# Swapping side chains on a minibinder for an LprI family protein

The target is a lysozyme inhibitor LprI family protein from Escherichia, possibly one domain of it. The binder is a 76-residue minibinder with two helices joined by a loop. Structures and outcomes alike are computed by a structure prediction model; nothing here was measured in the lab.

Target sequence: MQLRAQEQAKYEAEKQIERQAQLQPQKADNLDQSRMAFANADSDLSTVWSKLTPAKKKDLLPSQRQWIKTKDAMCGKVSMQGTDAEVKKMVDCQTQMTLSRIAFLRNQ

The site is mostly helical, with a short loop at V78 and S79. It is mixed in character: acidic residues (D29, D32, D42, D72), basic ones (R35, K57, K71), serines, and greasy or aromatic surface such as F38, A39, L45, W49, W67 and I68.

Starting binder sequence: DKKKKKKKLEAIEILVDILKALLQAIIEYFQALKEENGYDDEVANKILKILFALQNLIEQIKLIVKKKKKKEKKSN

Structure prediction before any mutation:
């Protein structure tokens, strides 16, 4: 009795996962590309920041923290929930602001 | 036989999507930690580089599985 209920629950869970996987991969492909672009930009920003001298880091840290707050306010936080299109818009915004910040820091 | 192989490929695709979602949640956690320090958290940055590399690897596995599903449909 318990074993049969567990097997039916497992079967239903597998069917639900199968349906979600078909919908998610198709829609997530465009979002996946946006997330990879963000990952690259975020990694580049970390690299540029790490190459600054300790004196430059100290001088720039308050503006870096303010920039992060401004970015999140304009784009939405990376943890934002929503449709794939809404999340993609947020991720693309985060990427563009990150690329602009990289360019600013490289001129320091 | 072919039905079983198709179901295995679909199951693998589902598992890949679950792993992607879990990885994204972990990335978001470390991203928040790094941002609190103005991108000055060297440990979080190194962890994120590994996680982003895993994310890229998982995406390539997903593409390979999609290609195998297409071949199984054509060979039917």
């Amino acid at each position: 009795m318990q074993l049969r209920a567990q097997e039916q629950a497992k079967y239903e869970a597998e069917k639900q996962i199968e349906r979600q996987a078909q919908l998610q991969p198709q829609k997530a492909d465009n979002l996946d590309q946006s997330r990879m672009a963000f990952a690259n930009a975020d990694s580049d920003l970390s690299t540029v920041w790490s190459k600054l001298t300790p004196a430059k880091k100290k001088d720039l840290l308050p503006s870096q923290r303010q920039w992060i707050k401004t970015k999140d306010a304009m784009c939405g936080k990376v943890s934002m929930q929503g449709t794939d299109a809404e999340v993609k818009k947020m991720v693309d915004c985060q990427t563009q602001m990150t690329l602009s910040r990289i360019a600013f820091l490289r001129n320091q | 036989d072919k039905k079983k192989k198709k179901k295995k490929l679909e199951a693998i695709e589902i598992l890949v999507d679950i792993l992607k979602a879990l990885l994204q949640a972990i990335i978001e956690y470390f991203q928040a930690l790094k941002e609190e320090n103005g991108y000055d958290d060297e440990v979080a940055n190194k962890i994120l580089k590994i996680l982003f590399a895993l994310q890229n690897l998982i995406e390539q596995i997903k593409l390979i599985v999609k290609k195998k599903k297409k071949k199984e449909k054509k060979s039917n």

In the starting model, binder helix 1 reaches the target through Q24, E28, Q31, K34 and E35, the loop through Y39 and D40, and helix 2 through N45, F52, E59, K62 and K66. Each variant below changes the best design so far, which is replaced only when a variant scores above it.

## 1. E28W

Q: Binder residue E28 sits on helix 1. What happens when this acidic side chain becomes a large aromatic one?

A: Nothing much: the variant scores level with the best design so far, which stays the starting design. E28 rests against the target's S79. W28 keeps that contact, adds V78, and hydrogen-bonds to the backbone of V78. The extra contacts bring no predicted gain, perhaps because this edge of the site offers little for a big ring to cover.

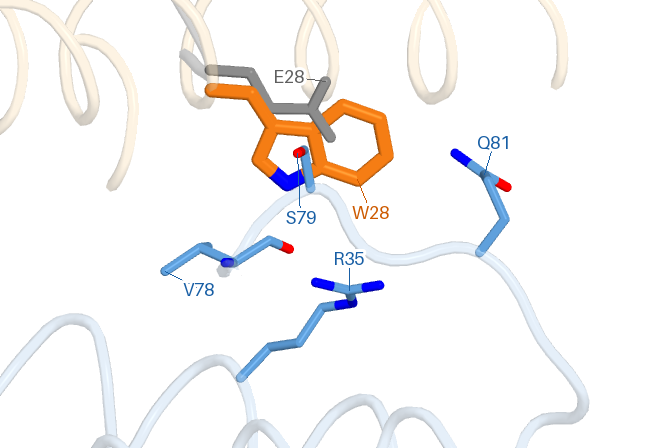
Close-up of E28W, the old binder laid onto the new pose, with the target's R35, V78, S79 and Q81; the old side chain is gray, the new one orange and the target's residues blue. Each close-up shows one of several predicted models, with close polar atoms joined by dashes; the text counts only contacts that most of the models share.

## 2. D40F

Q: D40 lies in the binder's loop. Can an aromatic ring replace its small, negatively charged side chain?

A: The variant scores below the best design so far, so D40 stays. The aspartate forms a salt bridge with the target's K57, and it both touches and hydrogen-bonds to W49. With F40 the model settles on no dependable placement, so no new contacts can be read. A likely reason is that phenylalanine has no charge to offer K57.

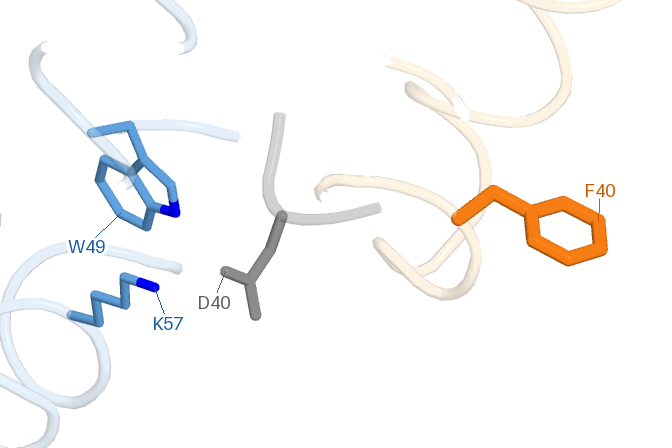
Close-up of D40F, the variant laid onto the earlier design's pose, with the target's W49 and K57.

## 3. Q31S

Q: Q31 is on binder helix 1. What if this fairly long polar side chain is cut down to a serine?

A: The modelled interface deteriorates, and the swap is dropped. Q31 lies against the target's F38 and hydrogen-bonds to D42. The model gives no trustworthy position for S31. Serine is still polar but much shorter, so it probably cannot span the same distance.

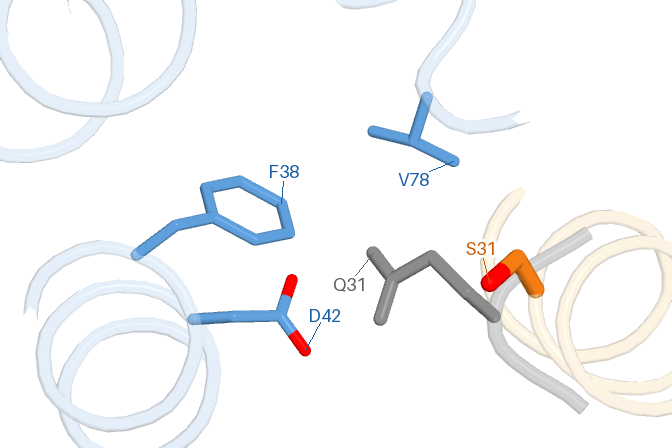
Close-up of Q31S, with the target's F38, D42 and V78.

## 4. F52I

Q: F52 is on binder helix 2. Here one greasy side chain replaces another, a flat ring giving way to a smaller, branched chain. Does that matter?

A: It does: the modelled interface improves, and F52I is carried forward. Both F52 and I52 rest against the target's A39, so the listed contact is unchanged, while Q31 loses its hydrogen bond to D42 elsewhere. The contacts alone do not account for the gain; a smaller side chain may simply suit the small alanine better.

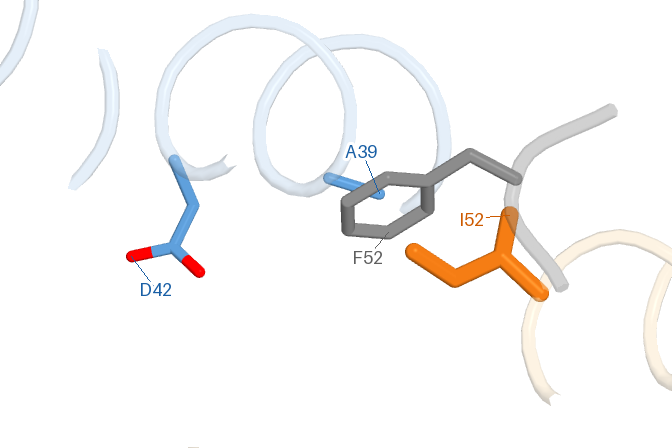
Close-up of F52I, with the target's A39 and D42.

## 5. E35G

Q: The best design so far now carries I52. On its helix 1, what follows if E35 loses its whole side chain and becomes glycine?

A: The variant scores far below the best design so far and is set aside. E35 makes a salt bridge with the target's K71 and lies against I68, although its negative charge also sits near D42 and D72. G35 has no confidently modelled contacts. Without a side chain it can supply neither the charge for K71 nor the cover over I68, which plausibly outweighs any relief from the nearby acids.

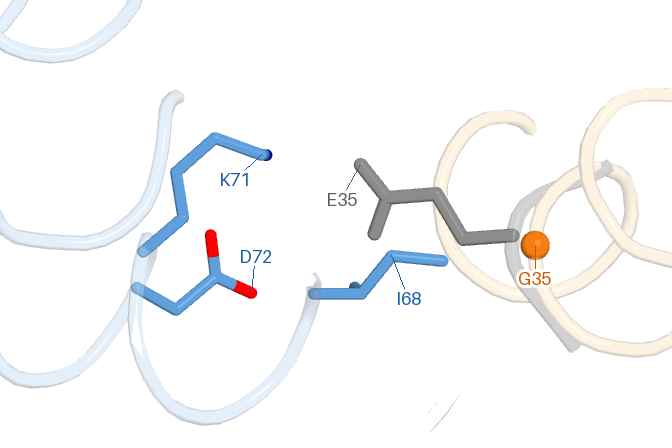
Close-up of E35G, with the target's I68, K71 and D72.

## 6. E28Q

Q: Back to position 28 on helix 1. Glutamine is nearly the same size as glutamate but carries no charge. Is it an even trade?

A: No, the variant scores below the best design so far, and E28 remains. E28 touches the target's V78 and S79. Q28 touches both as well, and gains a hydrogen bond to the backbone of V78. On paper that looks like an improvement, so the local contacts do not explain the drop.

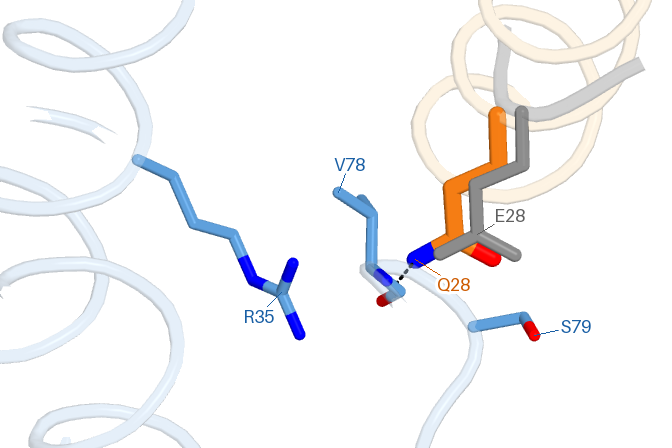
Close-up of E28Q, with the target's R35, V78 and S79.

## 7. Y39M

Q: Y39 is in the binder's loop. Methionine is also sizeable and largely greasy, but has neither ring nor hydroxyl. Can it stand in?

A: The modelled interface deteriorates badly, and Y39 is kept. The tyrosine lies against the target's D42, L45, S46, W49 and I68 and hydrogen-bonds to D42. No reliable pose emerges for M39. Tyrosine combines a broad greasy face with a polar group, and methionine probably falls short because it offers no hydroxyl for D42.

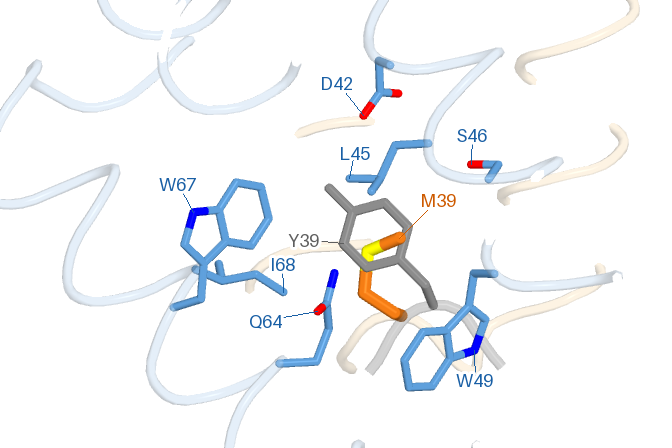
Close-up of Y39M, with the target's D42, L45, S46, W49, Q64, W67 and I68.

## 8. E36L

Q: E36 sits near the end of binder helix 1. What does a greasy leucine do there in place of an acid?

A: It scores below the best design so far, which is left as it was. In that design, the contact at position 36 is a hydrogen bond from the binder's own backbone to the target's R65. L36 only grazes R65, and the binder shifts in the model. K34 and G38 gain hydrogen bonds, to the backbone of D42 and to Q64, and Y39 reaches W67; meanwhile Q24 loses R35 and E28 loses V78. With so much moving at once, no single contact explains the result.

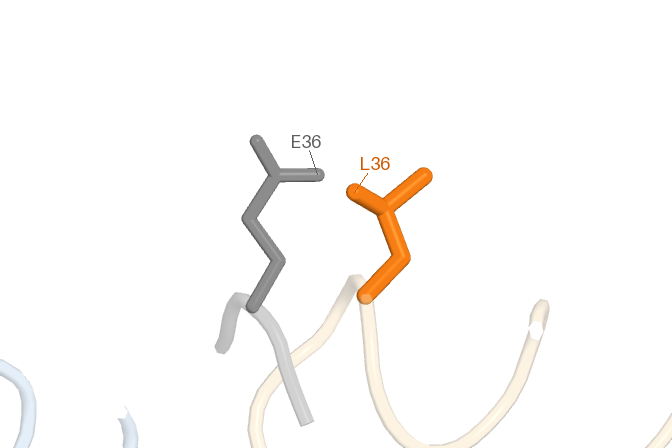
Close-up of E36L, where no target residue is close enough to be drawn.

## 9. Q24K

Q: Q24 is toward the start of binder helix 1. What does it mean to add a positive charge here?

A: The variant scores below the best design so far, so Q24 stays. Q24 lies against the target's R35 and hydrogen-bonds to it, whereas K24 has no steady partner. Lysine and arginine are both positive, so repulsion is a reasonable explanation. New hydrogen bonds from Q31 to D42 and from the backbone of G38 to Q64 do not rescue the score.

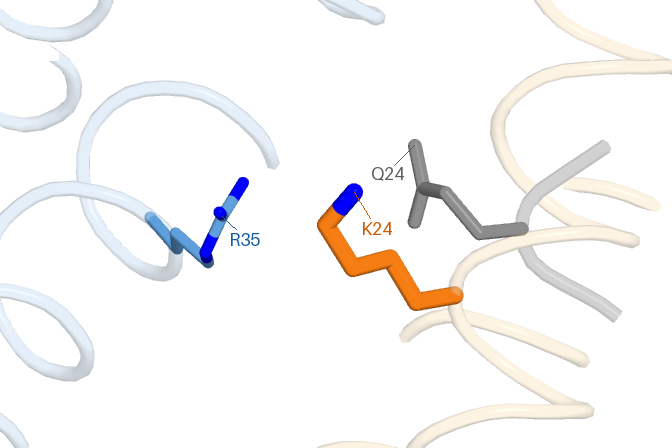
Close-up of Q24K, with the target's R35.

## 10. Y39R

Q: The loop residue Y39 sits near an acid, D42, on the target. Could a long, positively charged arginine serve in its place?

A: The variant scores far below the best design so far. The tyrosine's contacts with D42, L45, S46, W49 and I68 are not replaced by any that can be read with confidence. A charge might have suited D42, but arginine is a poor substitute for an aromatic ring beside L45 and I68, which is the likelier trouble.

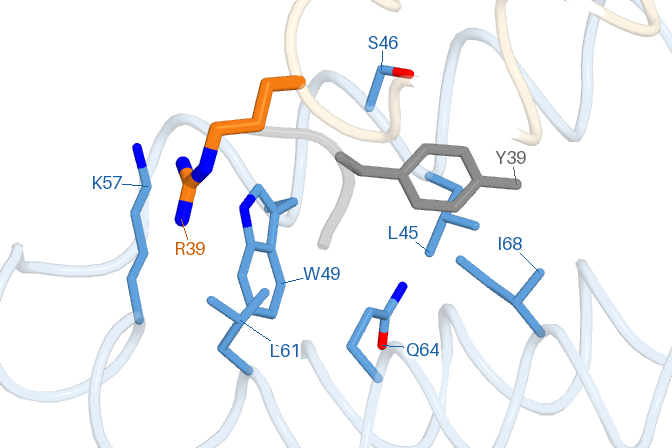
Close-up of Y39R, with the target's L45, S46, W49, K57, L61, Q64 and I68.

## 11. D40H

Q: At loop position 40, histidine brings a ring that is also polar. Does it do the aspartate's job?

A: Far from it: the modelled interface deteriorates sharply, and D40 is retained. D40 touches the target's W49 and K57 and forms a salt bridge with K57. H40 is given no dependable placement. Histidine cannot provide the negative charge that pairs with K57, and that is probably what hurts.

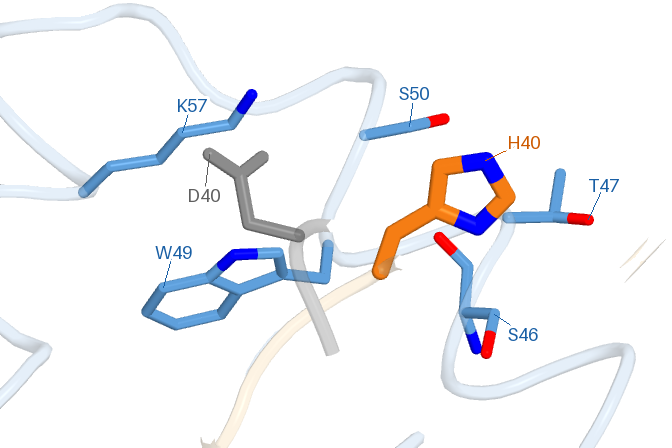
Close-up of D40H, with the target's S46, T47, W49, S50 and K57.

## 12. D40M

Q: Same position, different idea: what about a flexible, uncharged methionine beside the target's tryptophan?

A: This swap also scores far below the best design so far. The starting contacts are those of the previous variant, W49 and K57, and again the model commits to no pose for the new side chain. Methionine could in principle lie against W49, but it leaves K57 without its acidic partner, a plausible cause of the loss.

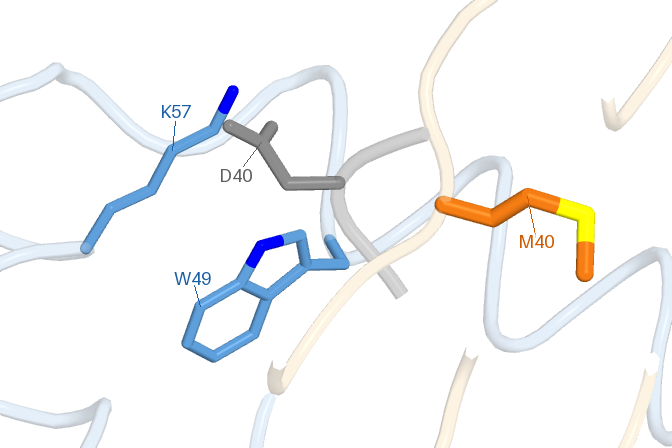
Close-up of D40M, the variant laid onto the earlier design's pose, with the target's W49 and K57.

## 13. I52E

Q: I52, on binder helix 2, is the residue brought in by an earlier swap. What if it becomes a charged glutamate?

A: The variant scores far below the best design so far, and I52 stays. The isoleucine rests against the target's A39; E52 has no contacts that can be trusted. A likely reason is that a negative charge gains nothing from alanine's small, greasy side chain.

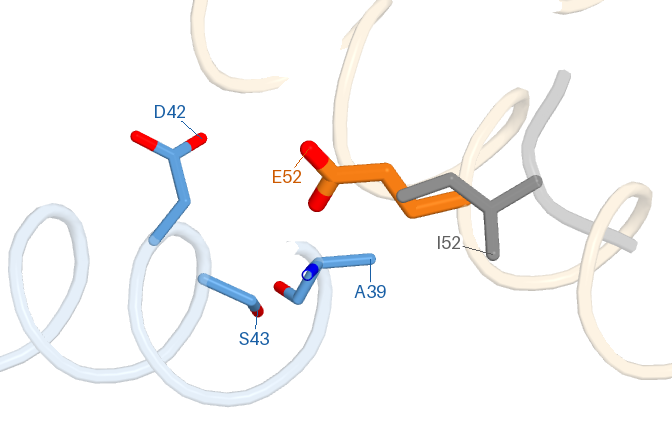
Close-up of I52E, with the target's A39, D42 and S43.

## 14. D40G

Q: Loops often tolerate glycine. Can D40 do without a side chain altogether?

A: The modelled interface deteriorates, so the aspartate is kept. Its contacts with the target's W49 and K57, including the K57 salt bridge, shrink to a faint brush against W49. With no side chain, glycine cannot pair with the lysine, which fits the drop.

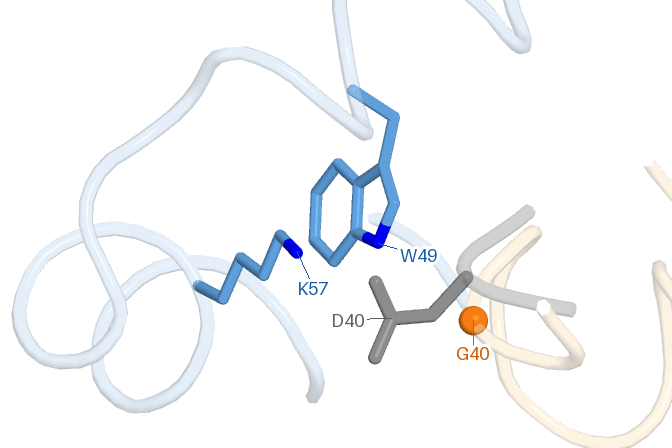
Close-up of D40G, with the target's W49 and K57.

## 15. Q31S

Q: This swap on helix 1 was tried on the starting design. Does it fare differently now that the binder carries I52?

A: It scores far below the best design so far, a larger drop than before. Here Q31 itself only skims the target's F38, D42 and V78, and S31 has no settled pose. The modest contacts lost seem too few to explain so large a fall, though the shorter side chain may again reach too little.

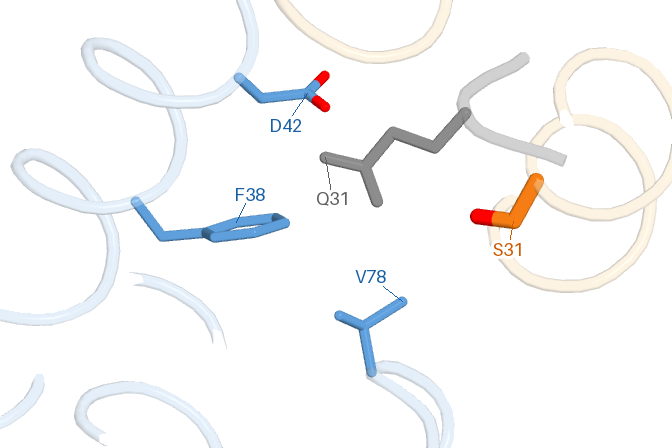
Close-up of Q31S, with the target's F38, D42 and V78.

## 16. N45V

Q: N45 is on binder helix 2, facing a polar stretch of the target. What happens when it becomes a greasy, branched valine?

A: The variant scores far above the best design so far and replaces it. N45 touches the target's S46 and hydrogen-bonds to it; V45 gives up that bond but lies against D42, S43 and S46. The binder also shifts: K34 now touches D42, N37 hydrogen-bonds to R65, and the backbone of G38 to Q64, while Q24 loses R35 and E28 loses V78. Valine's compact, greasy shape may allow a closer fit, though the shift makes its own share hard to separate.

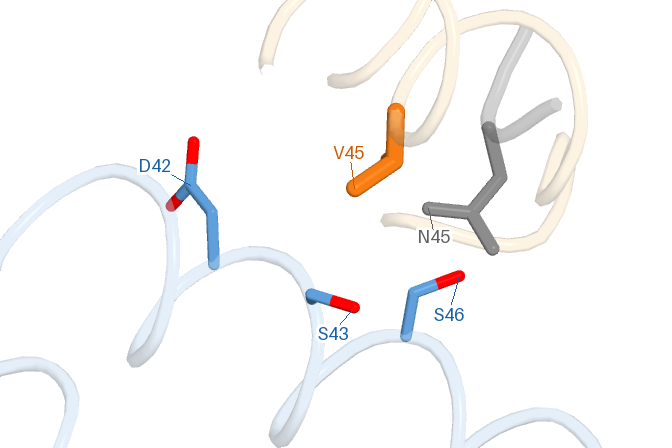
Close-up of N45V, with the target's D42, S43 and S46.

## 17. K34R

Q: The best design so far now carries I52 and V45. On its helix 1, K34 is swapped for arginine, which keeps the positive charge. Is charge enough?

A: It is not: the variant scores far below the best design so far. K34 lies against the target's D42 and forms a salt bridge with it, but R34 gets no reliable pose. Since the charge is the same, arginine's bulkier end group is a possible culprit.

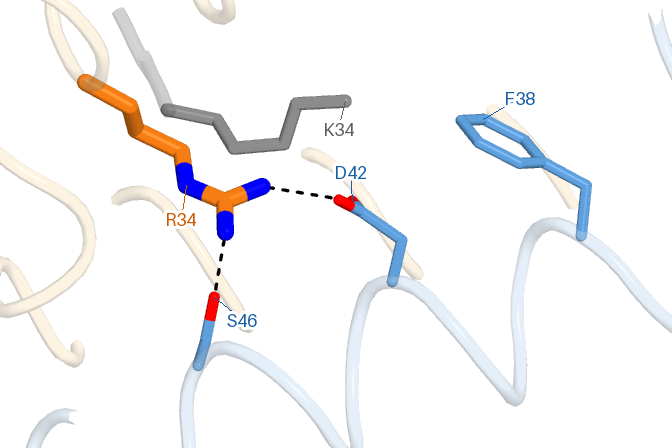
Close-up of K34R, with the target's F38, D42 and S46.

## The final design

The overall best is the starting design with F52I/N45V. It scores far above the start, and its modelled interface is confident.

Final binder sequence: DKKKKKKKLEAIEILVDILKALLQAIIEYFQALKEENGYDDEVAVKILKILIALQNLIEQIKLIVKKKKKKEKKSN

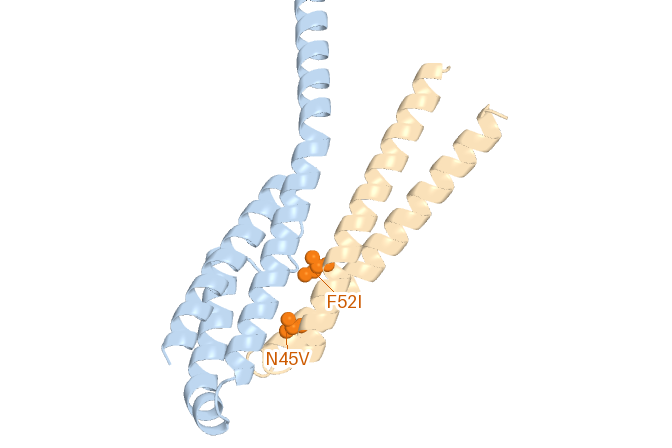
The whole final complex, with the target pale blue, the binder pale orange, and the side chains that differ from the start shown as orange spheres.

## What this target wants from a binder

The predictions favor a loop that brings both a ring and an acid. At position 39, tyrosine spans the target's D42, L45, S46, W67 and I68 in the final model; methionine and arginine both cost a great deal. At position 40, aspartate pairs with K57 and meets W49. Phenylalanine, histidine, methionine and glycine all score lower, and none of them carries a negative charge.

On helix 2, compact greasy side chains are favored. Isoleucine at 52, which touches R35, F38 and A39 in the final model, scores above phenylalanine and far above glutamate. Valine at 45, against D42, S43 and S46, scores far above asparagine, although the whole binder shifts with that swap.

On helix 1, the predictions favor keeping lysine at 34 for D42, glutamate at 35 beside I68, and glutamine at 31 rather than the shorter serine. A positive charge at 24, near R35, is best avoided. Glutamate also holds up best at 36, for reasons the contacts leave unclear. Position 28 is the most forgiving: tryptophan matches glutamate in the starting design, while glutamine scores lower in the later one.

Q55, N56 and Q60 also reach R35 and D32 in the final model, but no swap tests them, so their importance remains open. The broader lesson is to match charge where the target has a clear partner, keep side chains compact beside A39 and S43, and not to count contacts alone: several variants gain some and still score lower.